# Shaping a minibinder against a YozE SAM-like domain

The starting design is a three-helix minibinder of 77 residues that lays its first and third helices against a YozE SAM-like domain-containing protein from Nocardioides.

Target sequence, possibly a single domain of the protein: MSDRAIPTHETTPFTDWLREYADEDKIAGDLLGDMDDDTAVRGRDLSADELYDHVAAHNPHPEALAVIRRAARAGGYPFNRRE

Starting design: MEEIISEEELEEIGERTYRRIQIYYGDKAKEIAEKAYKKALKEVKENGGSIEYFKEVLKEAIREAIKEFEKELEENQ

In silico complex, binder last:
């Protein structure tokens, strides 16, 4: 049996992880719905930093930026933005 | 007898949509959601349809309103 803990960011795009994370976080679910309506993002694999920058440009509800940060932390994804 | 499911159900869908859009679009969410809701509601009331049809029309109307907003955002960049 393999006991390796594969870091999520090496094998799964952050945006795919976020869809799993939304099972545990209603704000993440709302964000995903908005992402599906945004043609600049829909269907694209984005890093946590890239998604954060894109969403921040919309002057979002602060919870949108917070959920990206906590989802990245929960999945072990690199994340270099503050706020 | 109208086959429209109910005004309350349509309003609930509209309200949930508005709250979702607020996450991404903050203060602009009201304009986006109201424009999309009015368009979708008019379509269903004029042509008839199901709650699922309303959701589809609303989704498309939201995407069009967002496209307009995204264009304005780039212009003010």
């Amino acid at each position: 049996m393999s006991d390796r803990a594969i870091p999520t960011h090496e094998t799964t795009p952050f945006t795919d992880w976020l869809r799993e994370y939304a099972d545990e976080d209603k704000i993440a679910g709302d964000l995903l719905g908005d992402m599906d309506d945004d043609t600049a993002v829909r269907g694209r694999d984005l890093s946590a930093d890239e998604l954060y920058d894109h969403v921040a440009a919309h002057n979002p509800h602060p919870e949108a930026l917070a959920v990206i940060r906590r989802a990245a932390r929960a999945g072990g994804y690199p994340f270099n933005r503050r706020e | 007898m109208e086959e429209i499911i109910s005004e309350e159900e349509l309003e609930e869908i509209g309200e949930r949509t508005y709250r979702r859009i607020q996450i991404y679009y903050g203060d602009k969410a009201k304009e986006i959601a109201e424009k999309a809701y009015k368009k979708a509601l008019k379509e269903v009331k004029e042509n008839g349809g199901s709650i699922e049809y309303f959701k589809e029309v609303l989704k498309e109307a939201i995407r069009e309103a967002i496209k307009e907003f995204e264009k304005e955002l780039e212009e003010n960049q």

On binder helix 1, I23 and Y24 rest against a partly nonpolar surface around target L31, while R20 forms salt bridges with target D34 and D37. Helix 3 runs past target D36, D37 and D38 to H58.

Each step mutates the template, meaning the best design so far. All structures and binding effects here are computed and have not been tested by experiment.

## Step 1: Positions 23, 33 and 70

The mutations are I to L at position 23, A to I at position 33 and E to Y at position 70. Binder I23 touches target I27, D30, L31 and A64, while A33, on helix 2, has no lasting contact. E70 hydrogen-bonds to target H58 but sits near the negative charge of D38.

Computed binding goes up, and this variant becomes the template. Y70 lies against target D38, H54 and H58 and hydrogen-bonds to each. L23 adds contact with target E63, I33 stays off the interface, and binder K59 gains a salt bridge to target D36. Replacing a repelled carboxylate with a hydrogen-bonding ring is a likely benefit, though no mutation is tested alone.

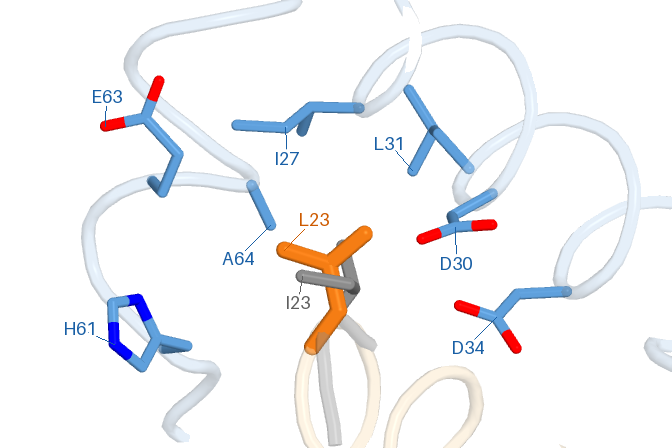
I to L at position 23 near target I27, L31 and A64, with the old side chain gray, the new one orange and target residues blue. Throughout, dashed lines are the polar contacts of just the one model drawn; the text follows the consensus of the predictions, so the two can differ.

## Step 2: Positions 21 and 24

Helix 1 receives I to L at position 21 and Y to M at position 24. I21 only grazes target D34. Y24 nestles among target L31, D34, M35, D38, V55 and H58, with a hydrogen bond to D38.

Computed binding holds about steady, so the template stays. M24 keeps contact with target D34, M35, D38 and V55, and binder Y25 takes over the hydrogen bond to D38. Flexible methionine and its neighbor may together cover the old tyrosine's job.

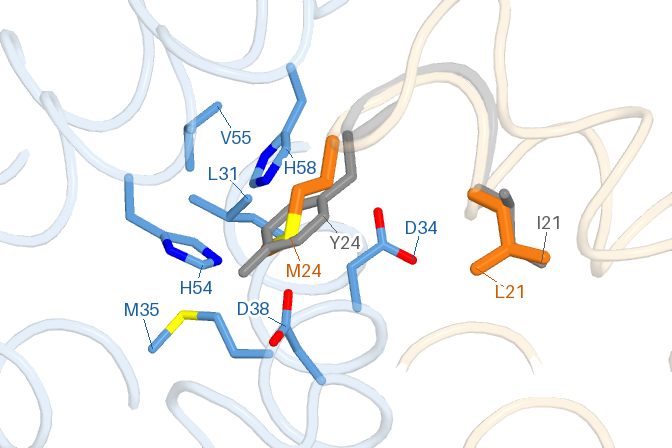
Y to M at position 24 and I to L at position 21, with target D34, M35 and D38.

## Step 3: Positions 21 and 69

I to L at position 21 returns, now with F to Y at position 69. I21 brushes target D34, and F69 leans on target H58.

The pair sends computed binding up, and both mutations enter the template. Y69 retains the ring contact and adds a hydrogen bond to target H58, although binder Y24 loses its backbone hydrogen bond to that residue. Since L21 remains peripheral, the new hydroxyl is the likelier explanation.

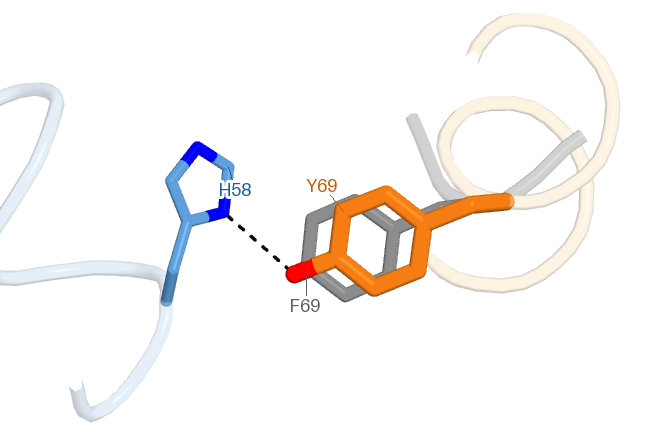
F to Y at position 69, beside target H58.

## Step 4: Positions 20 and 24

This step combines R to H at position 20 with Y to L at position 24. R20 forms salt bridges to target D34 and D37, and Y24 covers the patch around target M35 and V55.

Computed binding goes down sharply, and the template is kept. The variant cannot be placed reliably on the target, so its contacts are unknown. Histidine is shorter than arginine and mostly neutral, which probably costs the salt bridges, while leucine offers less surface than tyrosine.

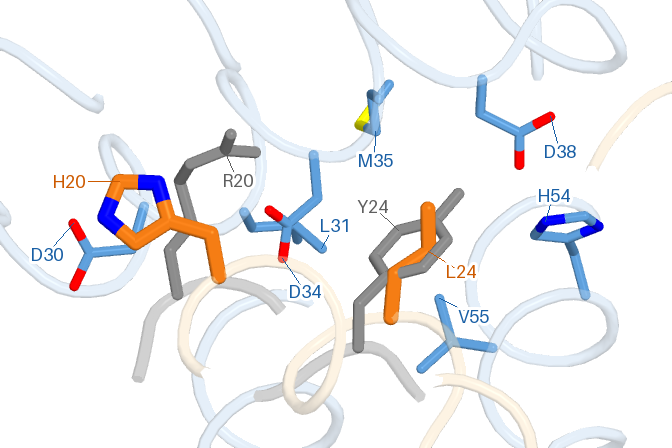
Y to L at position 24 and R to H at position 20, with target D30, D34 and D38.

## Step 5: Positions 1, 24 and 67

The changes are M to S at position 1, Y to M at position 24 and K to E at position 67. M1 has no stable partner, Y24 hydrogen-bonds to target D38 within its patch, and K67 touches target T39.

There is little change in computed binding, and nothing is carried forward. S1 remains free, and E67 still meets target T39. As in step 2, M24 covers much of the patch while binder Y25 bonds to target D38, supporting the idea that methionine is tolerated here.

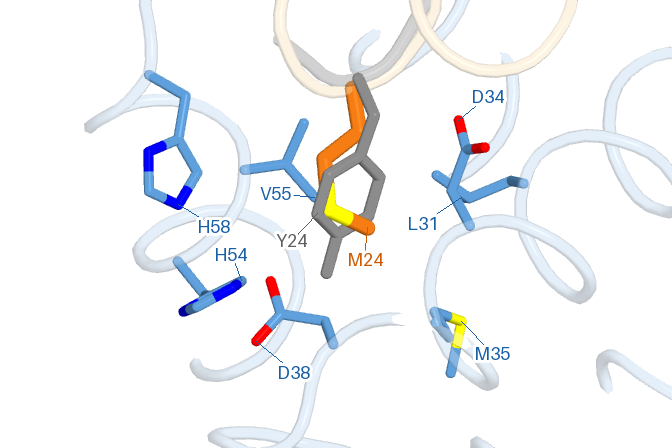
Y to M at position 24, among target L31, M35, D38 and V55.

## Step 6: Positions 59 and 70

Helix 3 takes K to S at position 59 and Y to E at position 70. K59 pairs with target D36, and Y70 hydrogen-bonds to target D38, H54 and H58.

Computed binding goes down, leaving the template in place. S59 merely skims target D37, E70 puts negative charge back beside target D38, and binder Y69 loses its hydrogen bond to target H58. Lost attraction and renewed repulsion probably both count.

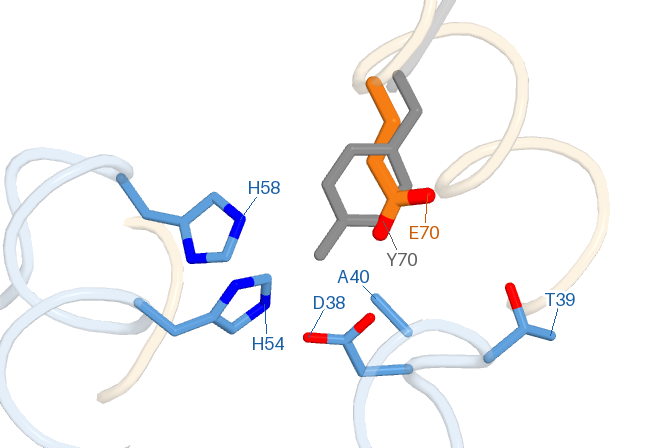
Y to E at position 70, with target D38, H54 and H58.

## Step 7: Positions 25, 63 and 66

Here the mutations are Y to L at position 25, R to K at position 63 and I to T at position 66. Y25 touches target H58. R63 holds target D36 by a salt bridge and a hydrogen bond to its backbone, and both R63 and I66 lie against target D37.

Together they bring computed binding down and are dropped. L25 still reaches target H58, but K63 has no steady contact, T66 scarcely meets target D37, and binder K59 loses its salt bridge. Helix 3 seems to loosen its grip, even though position 63 stays positive.

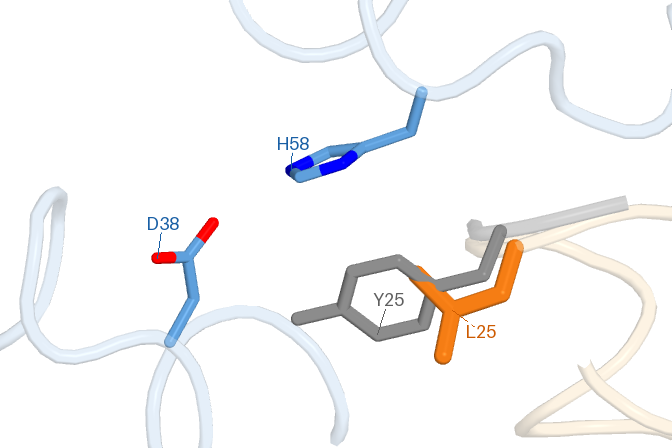
Y to L at position 25, near target D38 and H58.

## Step 8: Positions 22, 26 and 69

Q to Y at position 22 and G to T at position 26 accompany Y to Q at position 69. Q22 lightly touches target H61, the loop residue G26 grazes target N59 and P60, and Y69 bonds to target H58.

Computed binding goes far down, and the template stands. No dependable bound arrangement emerges to explain why. Larger side chains at 22 and 26 might crowd the target loop, and glutamine removes the ring at 69.

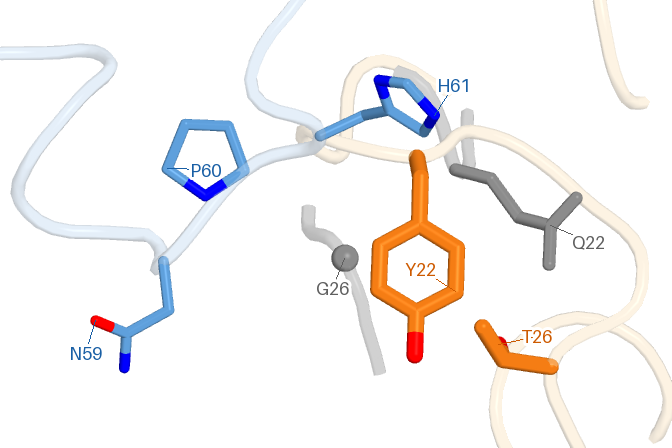
Q to Y at position 22 and G to T at position 26, overlaid on the template's pose near target N59, P60 and H61.

## Step 9: Positions 24 and 69

Next come Y to H at position 24 and Y to S at position 69. Both tyrosines touch target H58, and Y24 also reaches target L31, M35 and V55.

These take computed binding steeply down, and neither is kept. The binder's placement is uncertain, but smaller, more polar side chains plausibly cover these surfaces poorly.

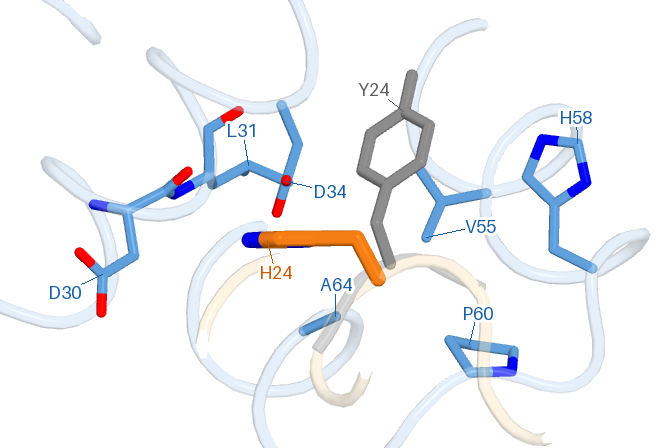
Y to H at position 24, overlaid on the template's pose with target L31, V55 and H58.

## Step 10: Positions 16 and 23

The variant carries R to Y at position 16 and L to A at position 23. R16 forms a salt bridge with target D30, and L23 sits among target I27, D30, L31, E63 and A64.

Computed binding goes down by a wide margin, so the template remains. Y16 trades the salt bridge for a hydrogen bond and packing with target D30. A23 keeps only the backbone hydrogen bond to target H61. Alanine appears too small for this site, though the lost charge may also matter.

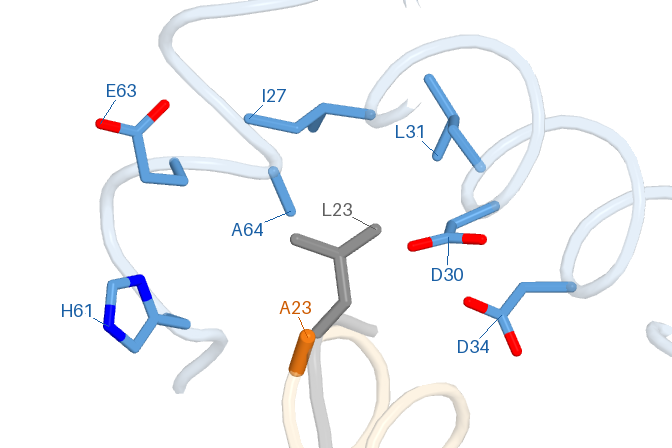
L to A at position 23, with target I27, L31, H61 and A64.

## Step 11: Positions 20, 23 and 62

This step makes R to Y at position 20, L to F at position 23 and I to T at position 62. R20 pairs with target D34 and D37, L23 lies by target I27 and L31, and I62 rests on target D37.

Computed binding goes down heavily, and the mutations are set aside. Without a trustworthy model of the complex, the cause is conjecture: tyrosine cannot form arginine's salt bridges, and phenylalanine may be too bulky for leucine's place.

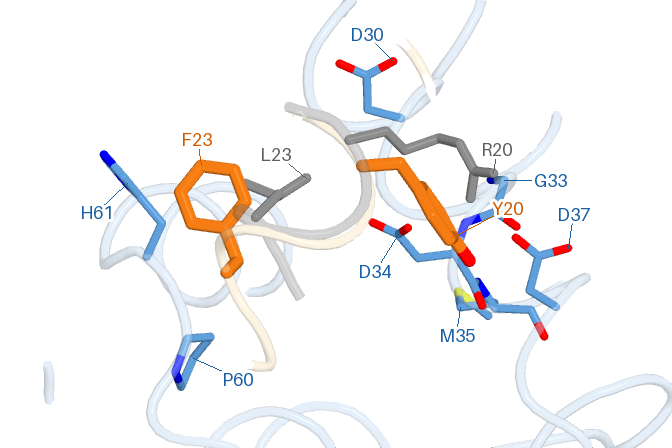
L to F at position 23 and R to Y at position 20, overlaid on the template's pose near target D30, D34 and D37.

## Step 12: Positions 63 and 70

R to K at position 63 is paired with Y to E at position 70. R63 engages target D36 and D37, while Y70 spans target D38, A40, H54 and H58.

The combination drives computed binding far down, and the template is unchanged. K63 touches target D37 but loses D36. E70 bonds to target H58 yet faces the like charge of D38, and binder Y69 again loses its hydrogen bond. Repulsion probably contributes, and lysine may be unable to mimic arginine's broad hydrogen-bonding group.

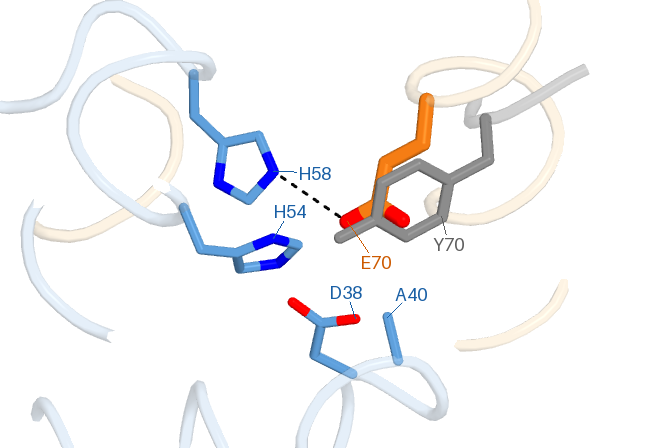
Y to E at position 70, beside target D38, A40, H54 and H58.

## Step 13: Positions 24, 29 and 60

The mutations are Y to R at position 24, A to G at position 29 and E to K at position 60. Y24 occupies the patch around target L31, M35 and V55, whereas binder A29 and E60 make no lasting target contact.

Computed binding goes down greatly, and the template is retained. The variant has no reliable placement. Despite the nearby aspartates, arginine may suit this partly nonpolar site badly, and glycine could destabilize helix 2.

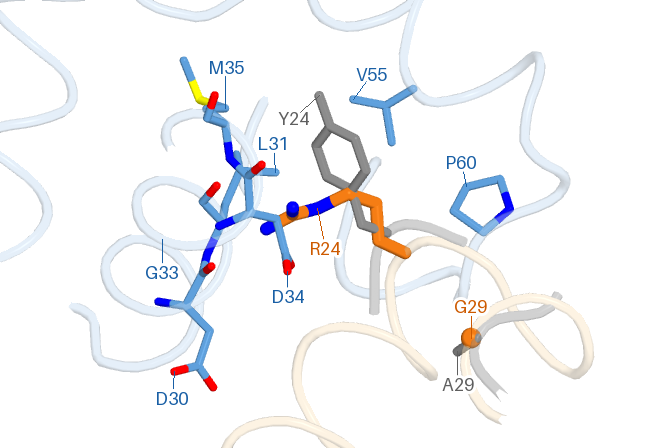
Y to R at position 24 and A to G at position 29, overlaid on the template's pose with target L31, D34 and M35.

## Step 14: Positions 24, 59 and 62

Y to I at position 24 joins K to R at position 59 and I to L at position 62. Y24's contacts include target M35 and D38, K59 pairs with target D36, and I62 touches target D37.

With these, computed binding goes down markedly, and none is adopted. I24 loses target M35 and D38, both of which methionine keeps, and binder Y25 leaves target H58. R59 lacks the salt bridge, while L62 still meets target D37. Branched isoleucine may lack the necessary reach, though the loss at 59 could share the blame.

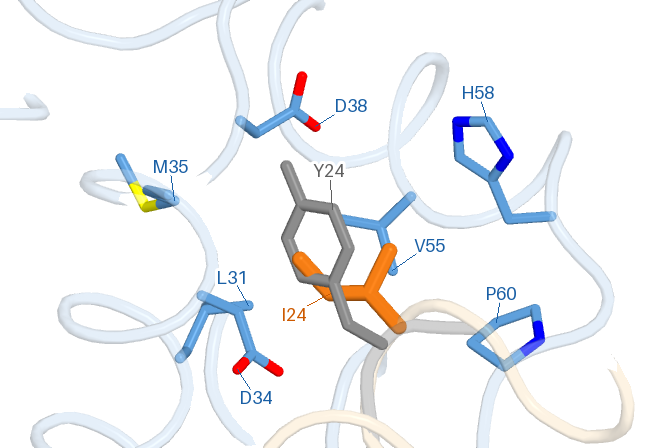
Y to I at position 24, with target L31, M35, D38 and V55.

## Step 15: Positions 23 and 70

This variant has L to E at position 23 and Y to M at position 70. L23 contacts target I27 and L31 as well as D30 and E63, and Y70 bonds to target D38, H54 and H58.

Computed binding goes a long way down, so the template carries on. The new contacts cannot be modeled with confidence. Glutamate would presumably be repelled by target D30 and E63, and methionine lacks tyrosine's hydroxyl.

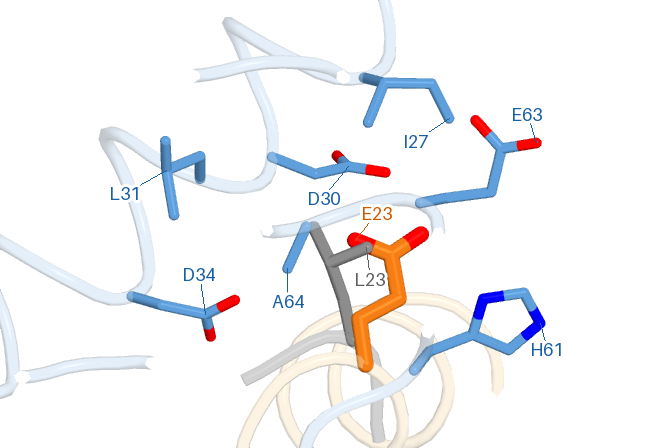
L to E at position 23, overlaid on the template's pose near target D30, L31 and E63.

## Step 16: Positions 67 and 70

K to R at position 67 comes with Y to I at position 70. K67 rests against target T39, and Y70 against target D38, A40, H54 and H58.

Computed binding goes down substantially, and the template stays. Neither new residue holds a steady contact, and binder Y69 loses target H58 altogether. Isoleucine carries no charge, which suggests that tyrosine at 70 does more than avoid repulsion.

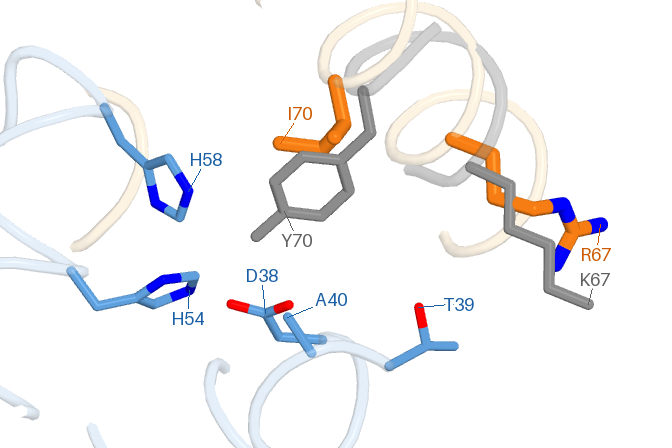
Y to I at position 70 and K to R at position 67, with target D38, T39, H54 and H58.

## The final design and what the target wants

The best design is the template from step 3, with computed binding far above the start. It carries I to L at positions 21 and 23, A to I at position 33, F to Y at position 69 and E to Y at position 70, and its interface is predicted with confidence.

Final design: MEEIISEEELEEIGERTYRRLQLYYGDKAKEIIEKAYKKALKEVKENGGSIEYFKEVLKEAIREAIKEYYKELEENQ

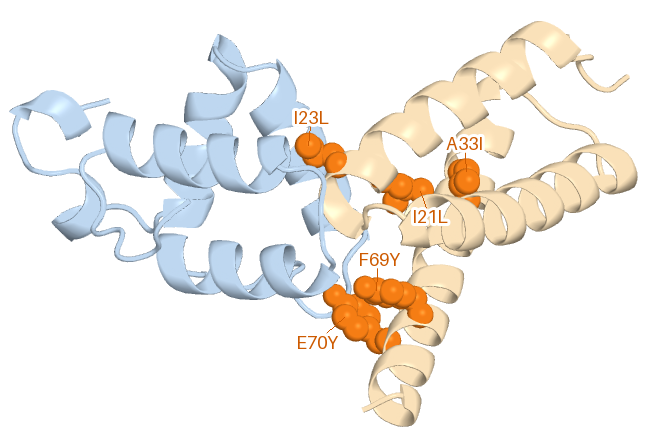
The final complex, with the target pale blue, the binder pale orange and side chains that differ from the start as orange spheres.

Because mutations come in groups, preferences at single positions remain inferences. On binder helix 1, the predictions favor a medium-sized aliphatic residue at 23, such as leucine, against target I27, L31 and A64. At 24 they favor tyrosine or methionine, uncharged and long enough to reach target M35 and D38. On helix 3, they favor tyrosines at 69 and 70, which combine packing with hydrogen bonds around target H58.

Around this core, the predictions favor binder R16, R20, K59 and R63 facing the target's aspartates, and even swaps between lysine and arginine can lose the modeled salt bridges. They argue against small, bulky or charged residues at 23, shorter or charged ones at 24, losing the rings at 69 and 70, and placing negative charge at 70 beside target D38.